A phenylalanine sits in a short loop between a helix and a strand of the target, an ArsR family transcriptional regulator from bacteria. The helices around it carry a mixture of hydrophobic and charged side chains.

The target sequence: MLNPNNKTHVIRSVMKAIYNLSDEENYSVYDAEDIASYLGLKQKIVDETIAILWDAGFLVECMTREDDGAATYCLTDRAIDLVEMG

The binder is a nanobody of 125 residues, which starts as: QVQLVESGGGSVQAGGSLRLSCAASGTTSSITYYGWFRQAPGKEREGVAALIASVGAPYYADSVKGRFTVSLDNAKNTVYLQMNSLKPEDTALYYCAAATGSYYGSSGRNDFDYWGQGTQVTVSA

Backbone model:
Amino acid sequence: MLNPNNKTHVIRSVMKAIYNLSDEENYSVYDAEDIASYLGLKQKIVDETIAILWDAGFLVECMTREDDGAATYCLTDRAIDLVEMG
Amino acid sequence: QVQLVESGGGSVQAGGSLRLSCAASGTTSSITYYGWFRQAPGKEREGVAALIASVGAPYYADSVKGRFTVSLDNAKNTVYLQMNSLKPEDTALYYCAAATGSYYGSSGRNDFDYWGQGTQVTVSA
Repeated sequence: MLNPNNKTHVIRSVMKAIYNLSDEENYSVYDAEDIASYLGLKQKIVDETIAILWDAGFLVECMTREDDGAATYCLTDRAIDLVEMG
Repeated sequence: QVQLVESGGGSVQAGGSLRLSCAASGTTSSITYYGWFRQAPGKEREGVAALIASVGAPYYADSVKGRFTVSLDNAKNTVYLQMNSLKPEDTALYYCAAATGSYYGSSGRNDFDYWGQGTQVTVSA
């Protein structure tokens, strides 16, 4: 169950969502809005969580989408290890 | 830069407990992520526990979940690994690791910027 006030739970959920949405990293097109829709969270909460994950070295920019210029996100090896750890 | 010093290792019988410490010094405010790793003889190094420094969010390997607890004392810049219900399979050299800032990771595992020298944990049957 996602509680947007539980920062640890939100962080884990966003990281898992990116993992699930990016099964083939070379072709990922999922931006922050897509992640928010996937989780049913407000955009602002996902943006804040992405900033935390970015600062911790868990994210890289996968691509910049041509149609709207939105950045998409993939997990680093560090983050993949954590998601797969448990 | 950052230096990491582990302590608290030793020998204990199965079912026992140990608490490992990892004292960080240097530019510790730049640390974003801590990890505990272990390596048993003849095996590859494996992740045990990890912690996102800014929020204290912990992660655990399935093999230690429920038995080990990672925590951070920001005032002392020290990460702890409380290990309970120890098993002979937990015998290994335990390493503390830290990462700083955002960076593009390599394709390799264990992509931490800094590592300690390790502390030995031996669990006898």

Every structure and outcome here comes from computational prediction, and nothing has been measured. Residues are numbered sequentially along each chain, without an antibody numbering scheme. Replacements are always in the binder, mainly in reach of the target through its three variable loops, CDR1 to CDR3. Each design is made from, and compared with, the best so far, called the parent.

## Design 1: positions 59, 99 and 104

Tyrosine 59 to methionine in CDR2, with alanine 99 to arginine and tyrosine 104 to leucine in CDR3, ranks worse than the starting sequence. Neither binder is placed on the target with confidence, so there are no reliable contacts to explain the difference.

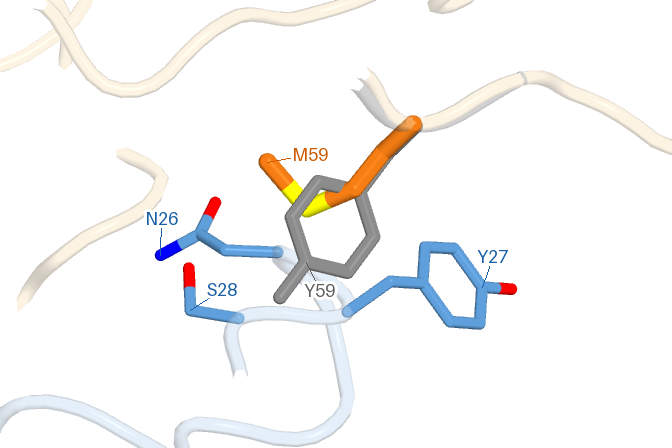
Tyrosine 59 to methionine near target Asn26, Tyr27 and Ser28, with the old binder laid onto the new pose, the old side chain gray, the new one orange and target residues blue. These views use one predicted model apiece and draw its polar contacts as dashes; only those that persist from model to model count as bonds in the text.

## Design 2: positions 33, 103 and 107

This design combines tyrosine 33 to aspartate in CDR1 with tyrosine 103 to leucine and serine 107 to proline in CDR3. It comes out behind in the prediction. The pose is still uncertain, no single replacement can be blamed, and the starting sequence remains the parent.

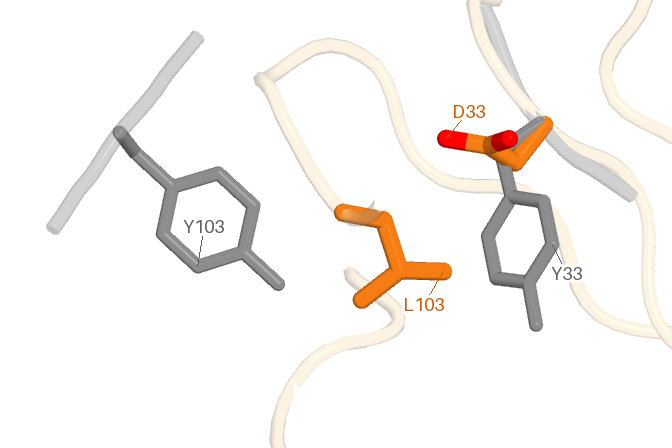
Tyrosine 33 to aspartate and tyrosine 103 to leucine, with the old binder laid onto the new pose and no target residue close enough to draw.

## Design 3: positions 59 and 102

With tyrosine 59 to phenylalanine and, in CDR3, serine 102 to arginine, predicted binding is far stronger. A well-defined pose appears. Binder Phe59 lies against target Arg12, Met15, Phe58 and Leu82, a largely hydrophobic patch that plausibly suits a ring without a hydroxyl. Binder Arg102 rests on target Trp54 and hydrogen bonds to the backbone of target Trp54 and Leu59. Either replacement could be responsible, and both pass into the new parent.

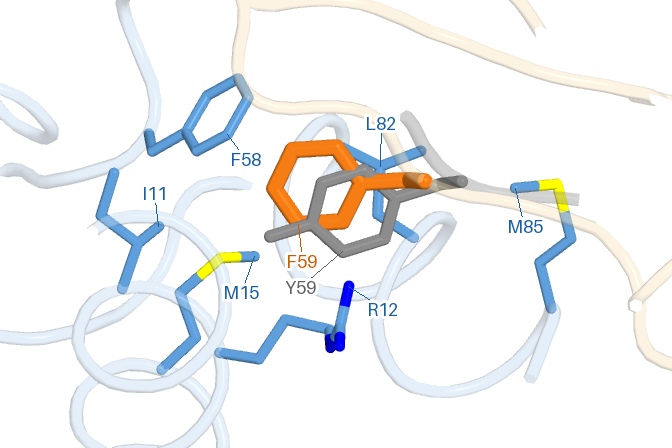
Tyrosine 59 to phenylalanine among target Ile11, Arg12, Met15, Phe58, Leu82 and Met85.

## Design 4: position 55

Valine 55 to methionine, in CDR2, ranks far worse. Valine touches only target Ile52, while methionine also reaches target Lys7 and Ile11. The added contacts do not explain the loss, though a long, flexible side chain may fit here less well than a compact one.

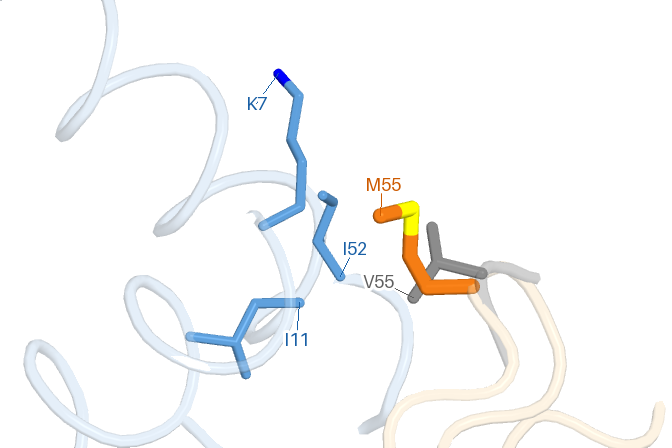
Valine 55 to methionine beside target Lys7, Ile11 and Ile52.

## Design 5: positions 52 and 109

Predicted binding is weaker after isoleucine 52 to leucine in CDR2 and arginine 109 to histidine in CDR3. The isoleucine meets target Ile52, Ala56 and Phe58, but leucine keeps only Phe58. Arginine grazes target Asp77 and Asp81, and histidine grazes only Asp81. Thinner packing or less positive charge near the aspartates could account for the result.

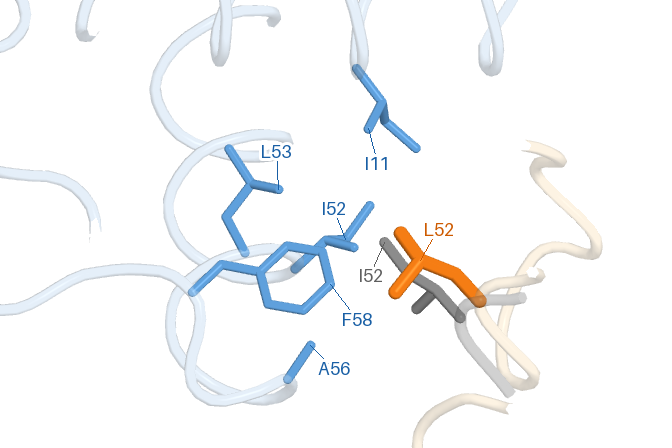
Isoleucine 52 to leucine near target Ile52, Ala56 and Phe58.

## Design 6: position 102

Arginine 102 to asparagine ranks about level with the parent, which is kept. The contacts with target Trp54 and Leu59 disappear, while the backbones of binder Asn102 and Thr100 gain hydrogen bonds to target Arg78. The arginine therefore seems replaceable, which points to binder Phe59 as the likelier source of the gain in design 3.

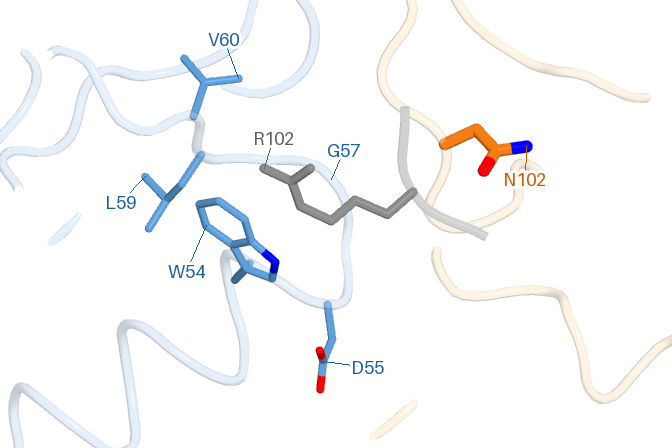
Arginine 102 to asparagine near target Trp54, Leu59 and Val60.

## Design 7: positions 52, 55 and 104

Isoleucine 52 to valine, valine 55 to methionine and tyrosine 104 to valine together come out far behind in the prediction. The binder loses its defined pose. Tyr104 has no consistent target contact in the parent, whereas the other two positions both touch target Ile52. Methionine 55 is costly even alone, and shortening its CDR2 neighbour may add to the damage.

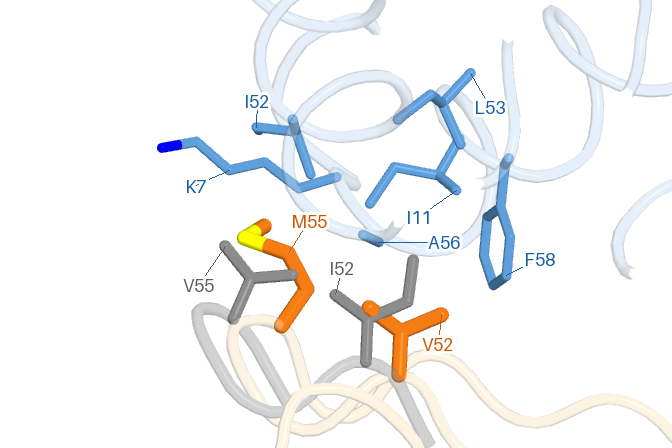
Isoleucine 52 to valine and valine 55 to methionine, with target Lys7, Ile11, Ile52, Ala56 and Phe58.

## Design 8: positions 52 and 104

Pairing isoleucine 52 to phenylalanine with tyrosine 104 to lysine leaves predicted binding about the same. The ring keeps the isoleucine's partners and adds target Ile11, Leu53 and Leu82, while position 104 still makes no lasting contact. Binder Thr32 and Ala57 gain packing on target Ala56 and Thr8 respectively, and binder Pro58 trades packing on Thr8 for a backbone hydrogen bond. However, binder Phe59 leaves target Phe58, so gains and losses may cancel. The parent stays.

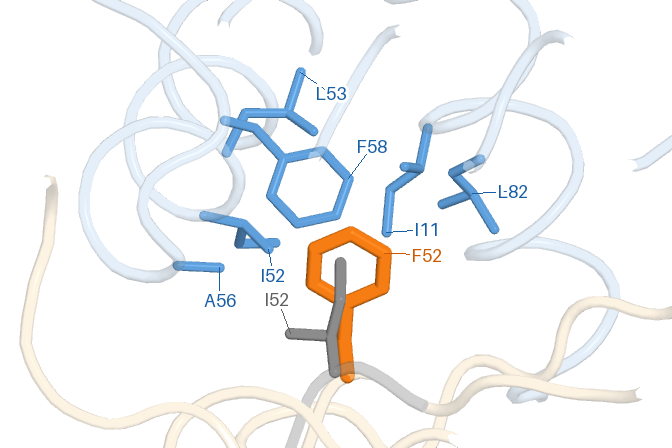
Isoleucine 52 to phenylalanine among target Ile11, Ile52, Leu53, Ala56, Phe58 and Leu82.

## Design 9: position 33

Tyrosine 33 to arginine makes predicted binding far weaker. The tyrosine lies against target Phe58, Arg78 and Leu82, and with arginine no reliable pose remains. A positive charge next to target Arg78 is a likely cause.

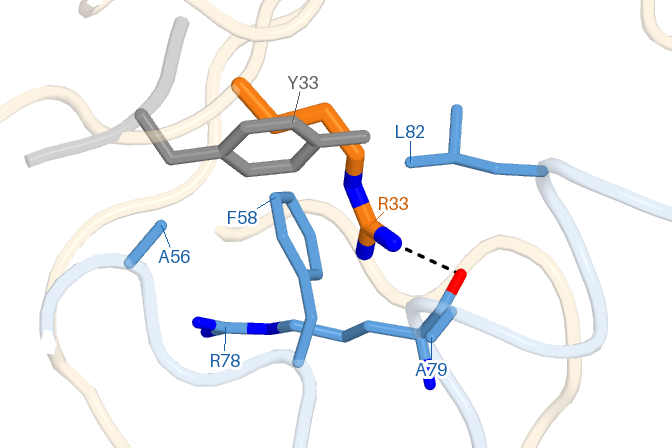
Tyrosine 33 to arginine near target Phe58, Arg78 and Leu82.

## Design 10: position 110

The design carrying asparagine 110 to leucine, in CDR3, ranks worse. Asparagine has no persistent contact in this parent, and leucine only brushes target Arg78. The contacts offer no clear explanation.

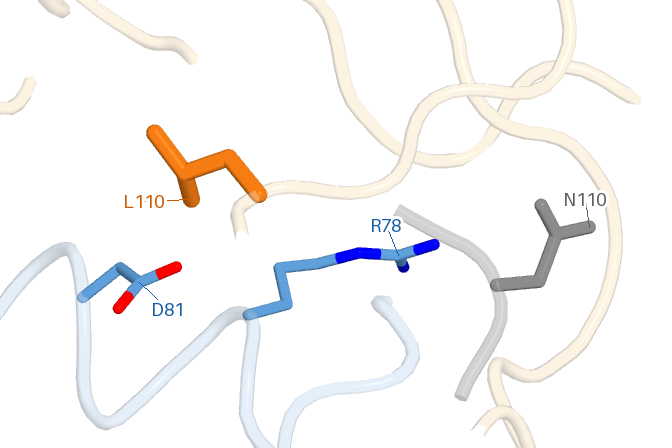
Asparagine 110 to leucine near target Arg78 and Asp81, with the old binder laid onto the new pose.

## Design 11: position 99

Alanine 99 to aspartate comes out far behind in the prediction. Alanine hardly reaches target Arg78, whereas aspartate packs against it and forms a salt bridge, and binder Phe112 also gains contact with it. Meanwhile binder Ile52 loses target Ala56, and binder Phe59 loses target Phe58. The new charge pair seems to come at the expense of hydrophobic packing, and burying a carboxylate may carry its own cost.

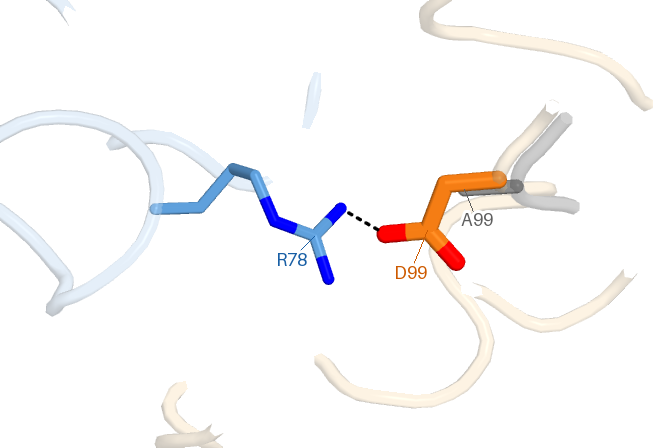
Alanine 99 to aspartate beside target Arg78.

## Design 12: positions 54 and 59

Two CDR2 replacements, serine 54 to glutamate and phenylalanine 59 to leucine, rank far worse. The model no longer settles on a pose. Leucine may not fill the ring's place against target Arg12, Met15, Phe58 and Leu82. Equally, glutamate brings a charge to a position that skims hydrophobic target Ile52.

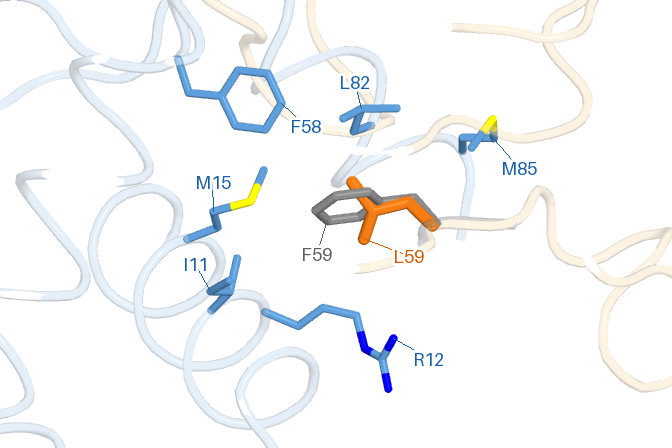
Phenylalanine 59 to leucine, with the variant laid onto the earlier pose near target Arg12, Met15, Phe58 and Leu82.

## Design 13: positions 58, 102 and 109

Proline 58 to alanine in CDR2, arginine 102 to phenylalanine and arginine 109 to lysine give weaker predicted binding. Alanine keeps the backbone hydrogen bond to target Arg12 but gives up proline's packing on target Thr8. Phenylalanine finds no stable partner in place of the arginine's contacts around target Trp54, and lysine settles against target Asp81. The three effects cannot be separated.

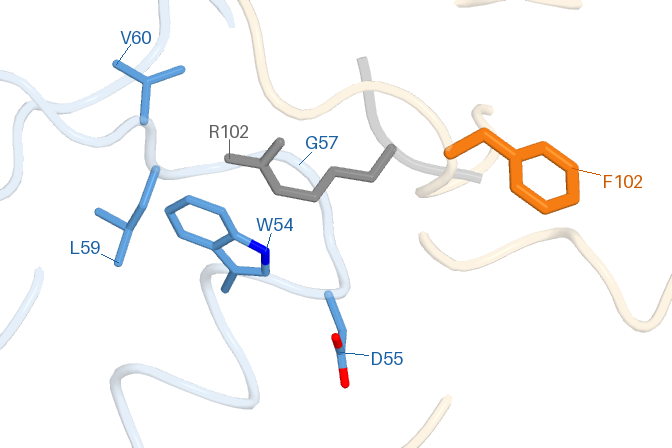
Arginine 102 to phenylalanine near target Trp54, Leu59 and Val60.

## Design 14: position 33

With tyrosine 33 to lysine, the design ranks far worse. Tyrosine's packing on target Phe58, Arg78 and Leu82 gives way to an uncertain pose. Two different basic side chains now behave alike, which supports repulsion from target Arg78.

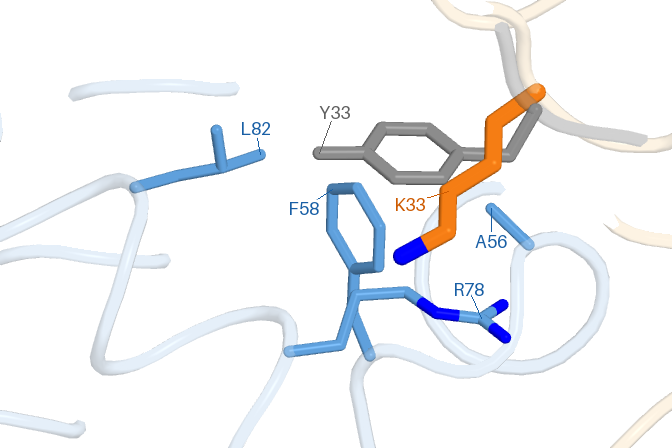
Tyrosine 33 to lysine, with the variant laid onto the earlier pose near target Phe58, Arg78 and Leu82.

## Design 15: position 33

Tyrosine 33 to glutamate comes out ahead in the prediction and becomes the parent. Glutamate lets go of target Leu82, but still packs on target Phe58 and forms a salt bridge with target Arg78. Binder Phe112 also comes to rest on Arg78, while binder Arg102 loses its hold on target Trp54.

Charge complementarity is the likely explanation, given the results with arginine and lysine. Aspartate in design 2 is no fair comparison, since it came with other replacements in a binder lacking a defined pose. Unlike Asp99, this acid reaches Arg78 without pulling binder Phe59 off target Phe58.

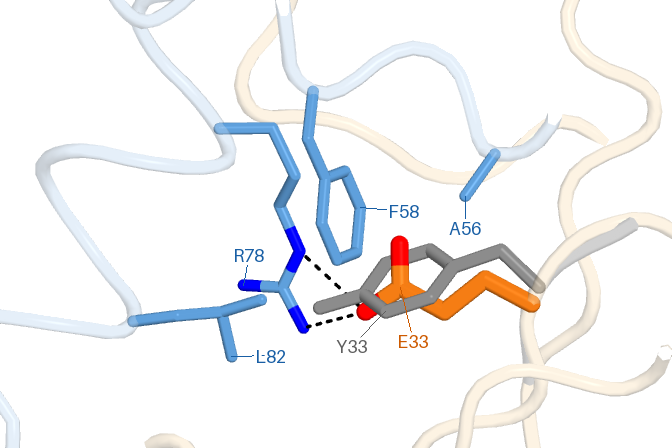
Tyrosine 33 to glutamate near target Phe58, Arg78 and Leu82.

## Design 16: positions 58 and 59

Predicted binding is far weaker with proline 58 to isoleucine and phenylalanine 59 to leucine. The parent's contacts here, including proline's with target Thr8 and Arg12, dissolve into an unreliable pose. Both designs containing Leu59 lose their pose, which suggests the ring matters, although neither tests leucine alone.

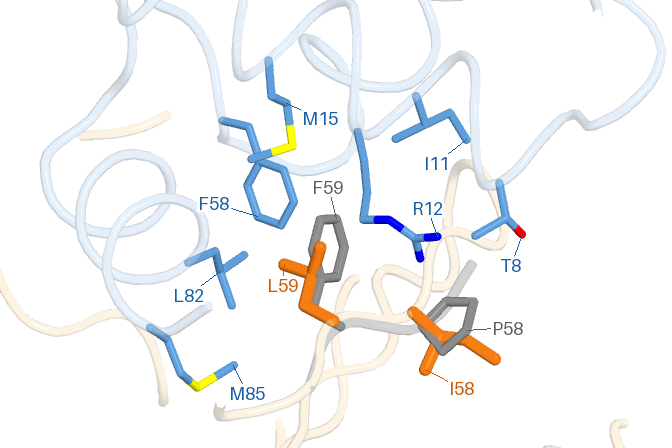
Proline 58 to isoleucine and phenylalanine 59 to leucine, with the variant laid onto the earlier pose near target Thr8, Arg12, Met15 and Phe58.

## Design 17: positions 58, 107 and 112

Proline 58 to threonine, with serine 107 to threonine and phenylalanine 112 to methionine in CDR3, ranks better. Binder Thr58 gives up packing on target Thr8, but keeps the backbone hydrogen bond to target Arg12 and adds another through its side chain. Binder Thr107 only grazes target Asp77, losing serine's backbone hydrogen bond. Methionine takes over the packing on target Arg78, and binder Tyr103 gains contact with target Thr76. The extra bond to Arg12 may help, but the credit belongs to the set, and all three are carried forward.

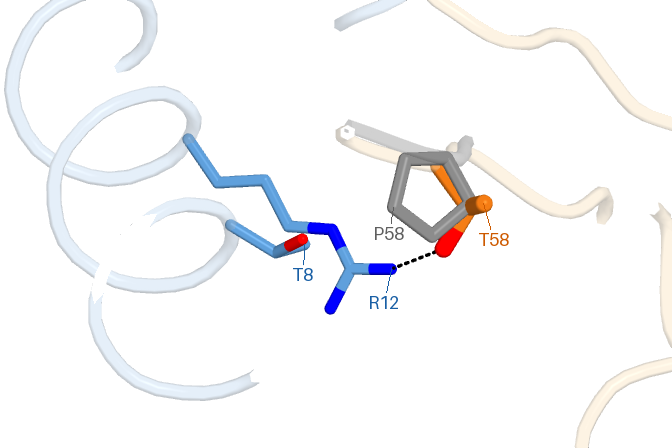
Proline 58 to threonine beside target Thr8 and Arg12.

## Design 18: position 112

Methionine 112 to threonine falls far behind in the prediction, and the pose becomes uncertain. Both phenylalanine and methionine can lie against target Arg78. Threonine is probably too short and polar to do the same.

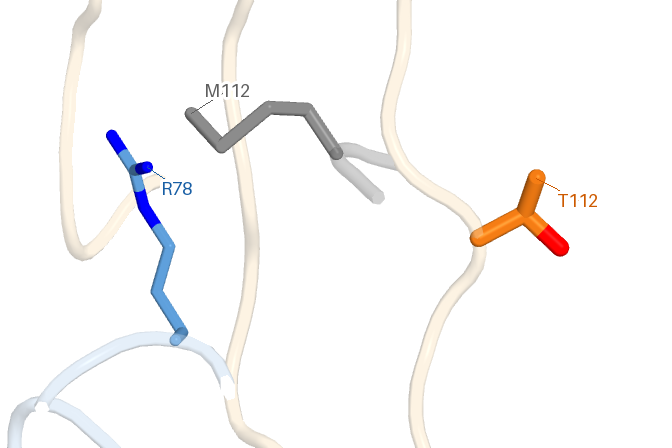
Methionine 112 to threonine, with the variant laid onto the earlier pose beside target Arg78.

## Design 19: positions 33, 108 and 109

Glutamate 33 to serine, together with glycine 108 to leucine and arginine 109 to asparagine in CDR3, ranks far worse. No dependable pose survives. In the parent, binder Glu33 forms a salt bridge with target Arg78, and binder Arg109 now forms one with target Asp81. This design removes both and adds bulk where glycine just reaches Asp81, so any of the three could contribute.

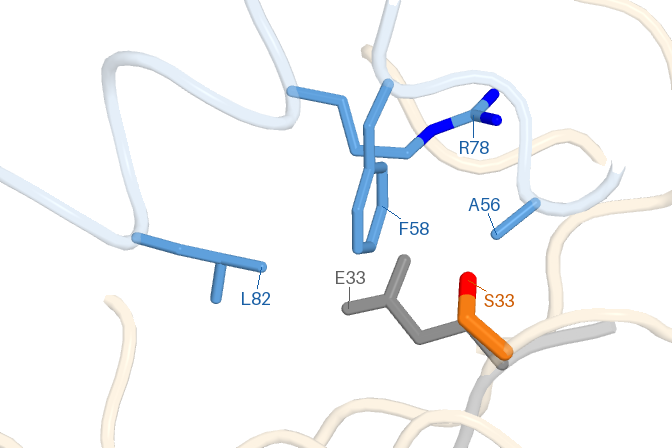
Glutamate 33 to serine near target Phe58, Arg78 and Leu82.

## What the target wants

The best binder overall is design 17, which ranks far better than the start and has a confidently predicted interface. It keeps Glu33, Thr58, Phe59, Arg102, Thr107 and Met112 as its replacements.

Its sequence: QVQLVESGGGSVQAGGSLRLSCAASGTTSSITEYGWFRQAPGKEREGVAALIASVGATFYADSVKGRFTVSLDNAKNTVYLQMNSLKPEDTALYYCAAATGRYYGSTGRNDMDYWGQGTQVTVSA

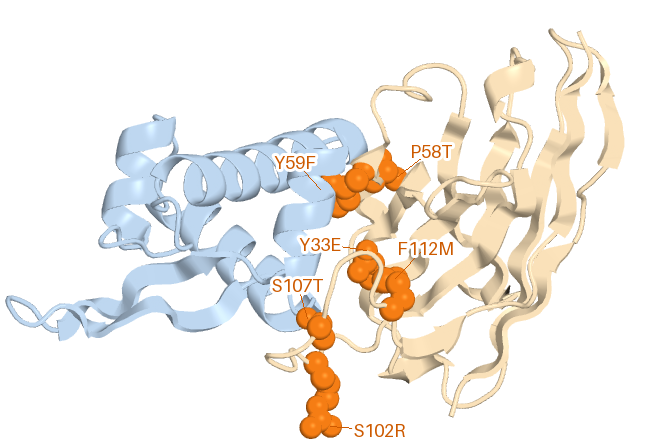
The whole final complex, with the target pale blue, the binder pale orange and the side chains that differ from the start as orange spheres.

The predictions favor a hydrophobic core built from CDR2. Binder position 59 does best with phenylalanine, against target Arg12, Met15, Phe58 and Leu82. Position 52 suits isoleucine, or apparently phenylalanine, on target Phe58, and position 55 suits a compact valine on target Ile52. Beside them, binder Ala57 packs on target Thr8 and Ile11, and binder Thr58 hydrogen bonds to target Arg12.

Around this core, the predictions favor matched charges. Target Arg78 takes glutamate at binder position 33 and a large hydrophobic side chain at 112, while target Asp81 pairs with binder Arg109 and hydrogen bonds to the backbone of binder Asn110. At the edges, binder Tyr103 covers target Val60 and Thr76, and binder framework residues Ala61, Asp62 and Lys65 meet target Met85 and Gly86.

The predictions disfavor a positive charge at binder position 33, methionine at 55, aspartate at 99, leucine at 110, threonine at 112 and probably leucine at 59. They also caution against adding a contact or salt bridge at the cost of the packing around target Phe58.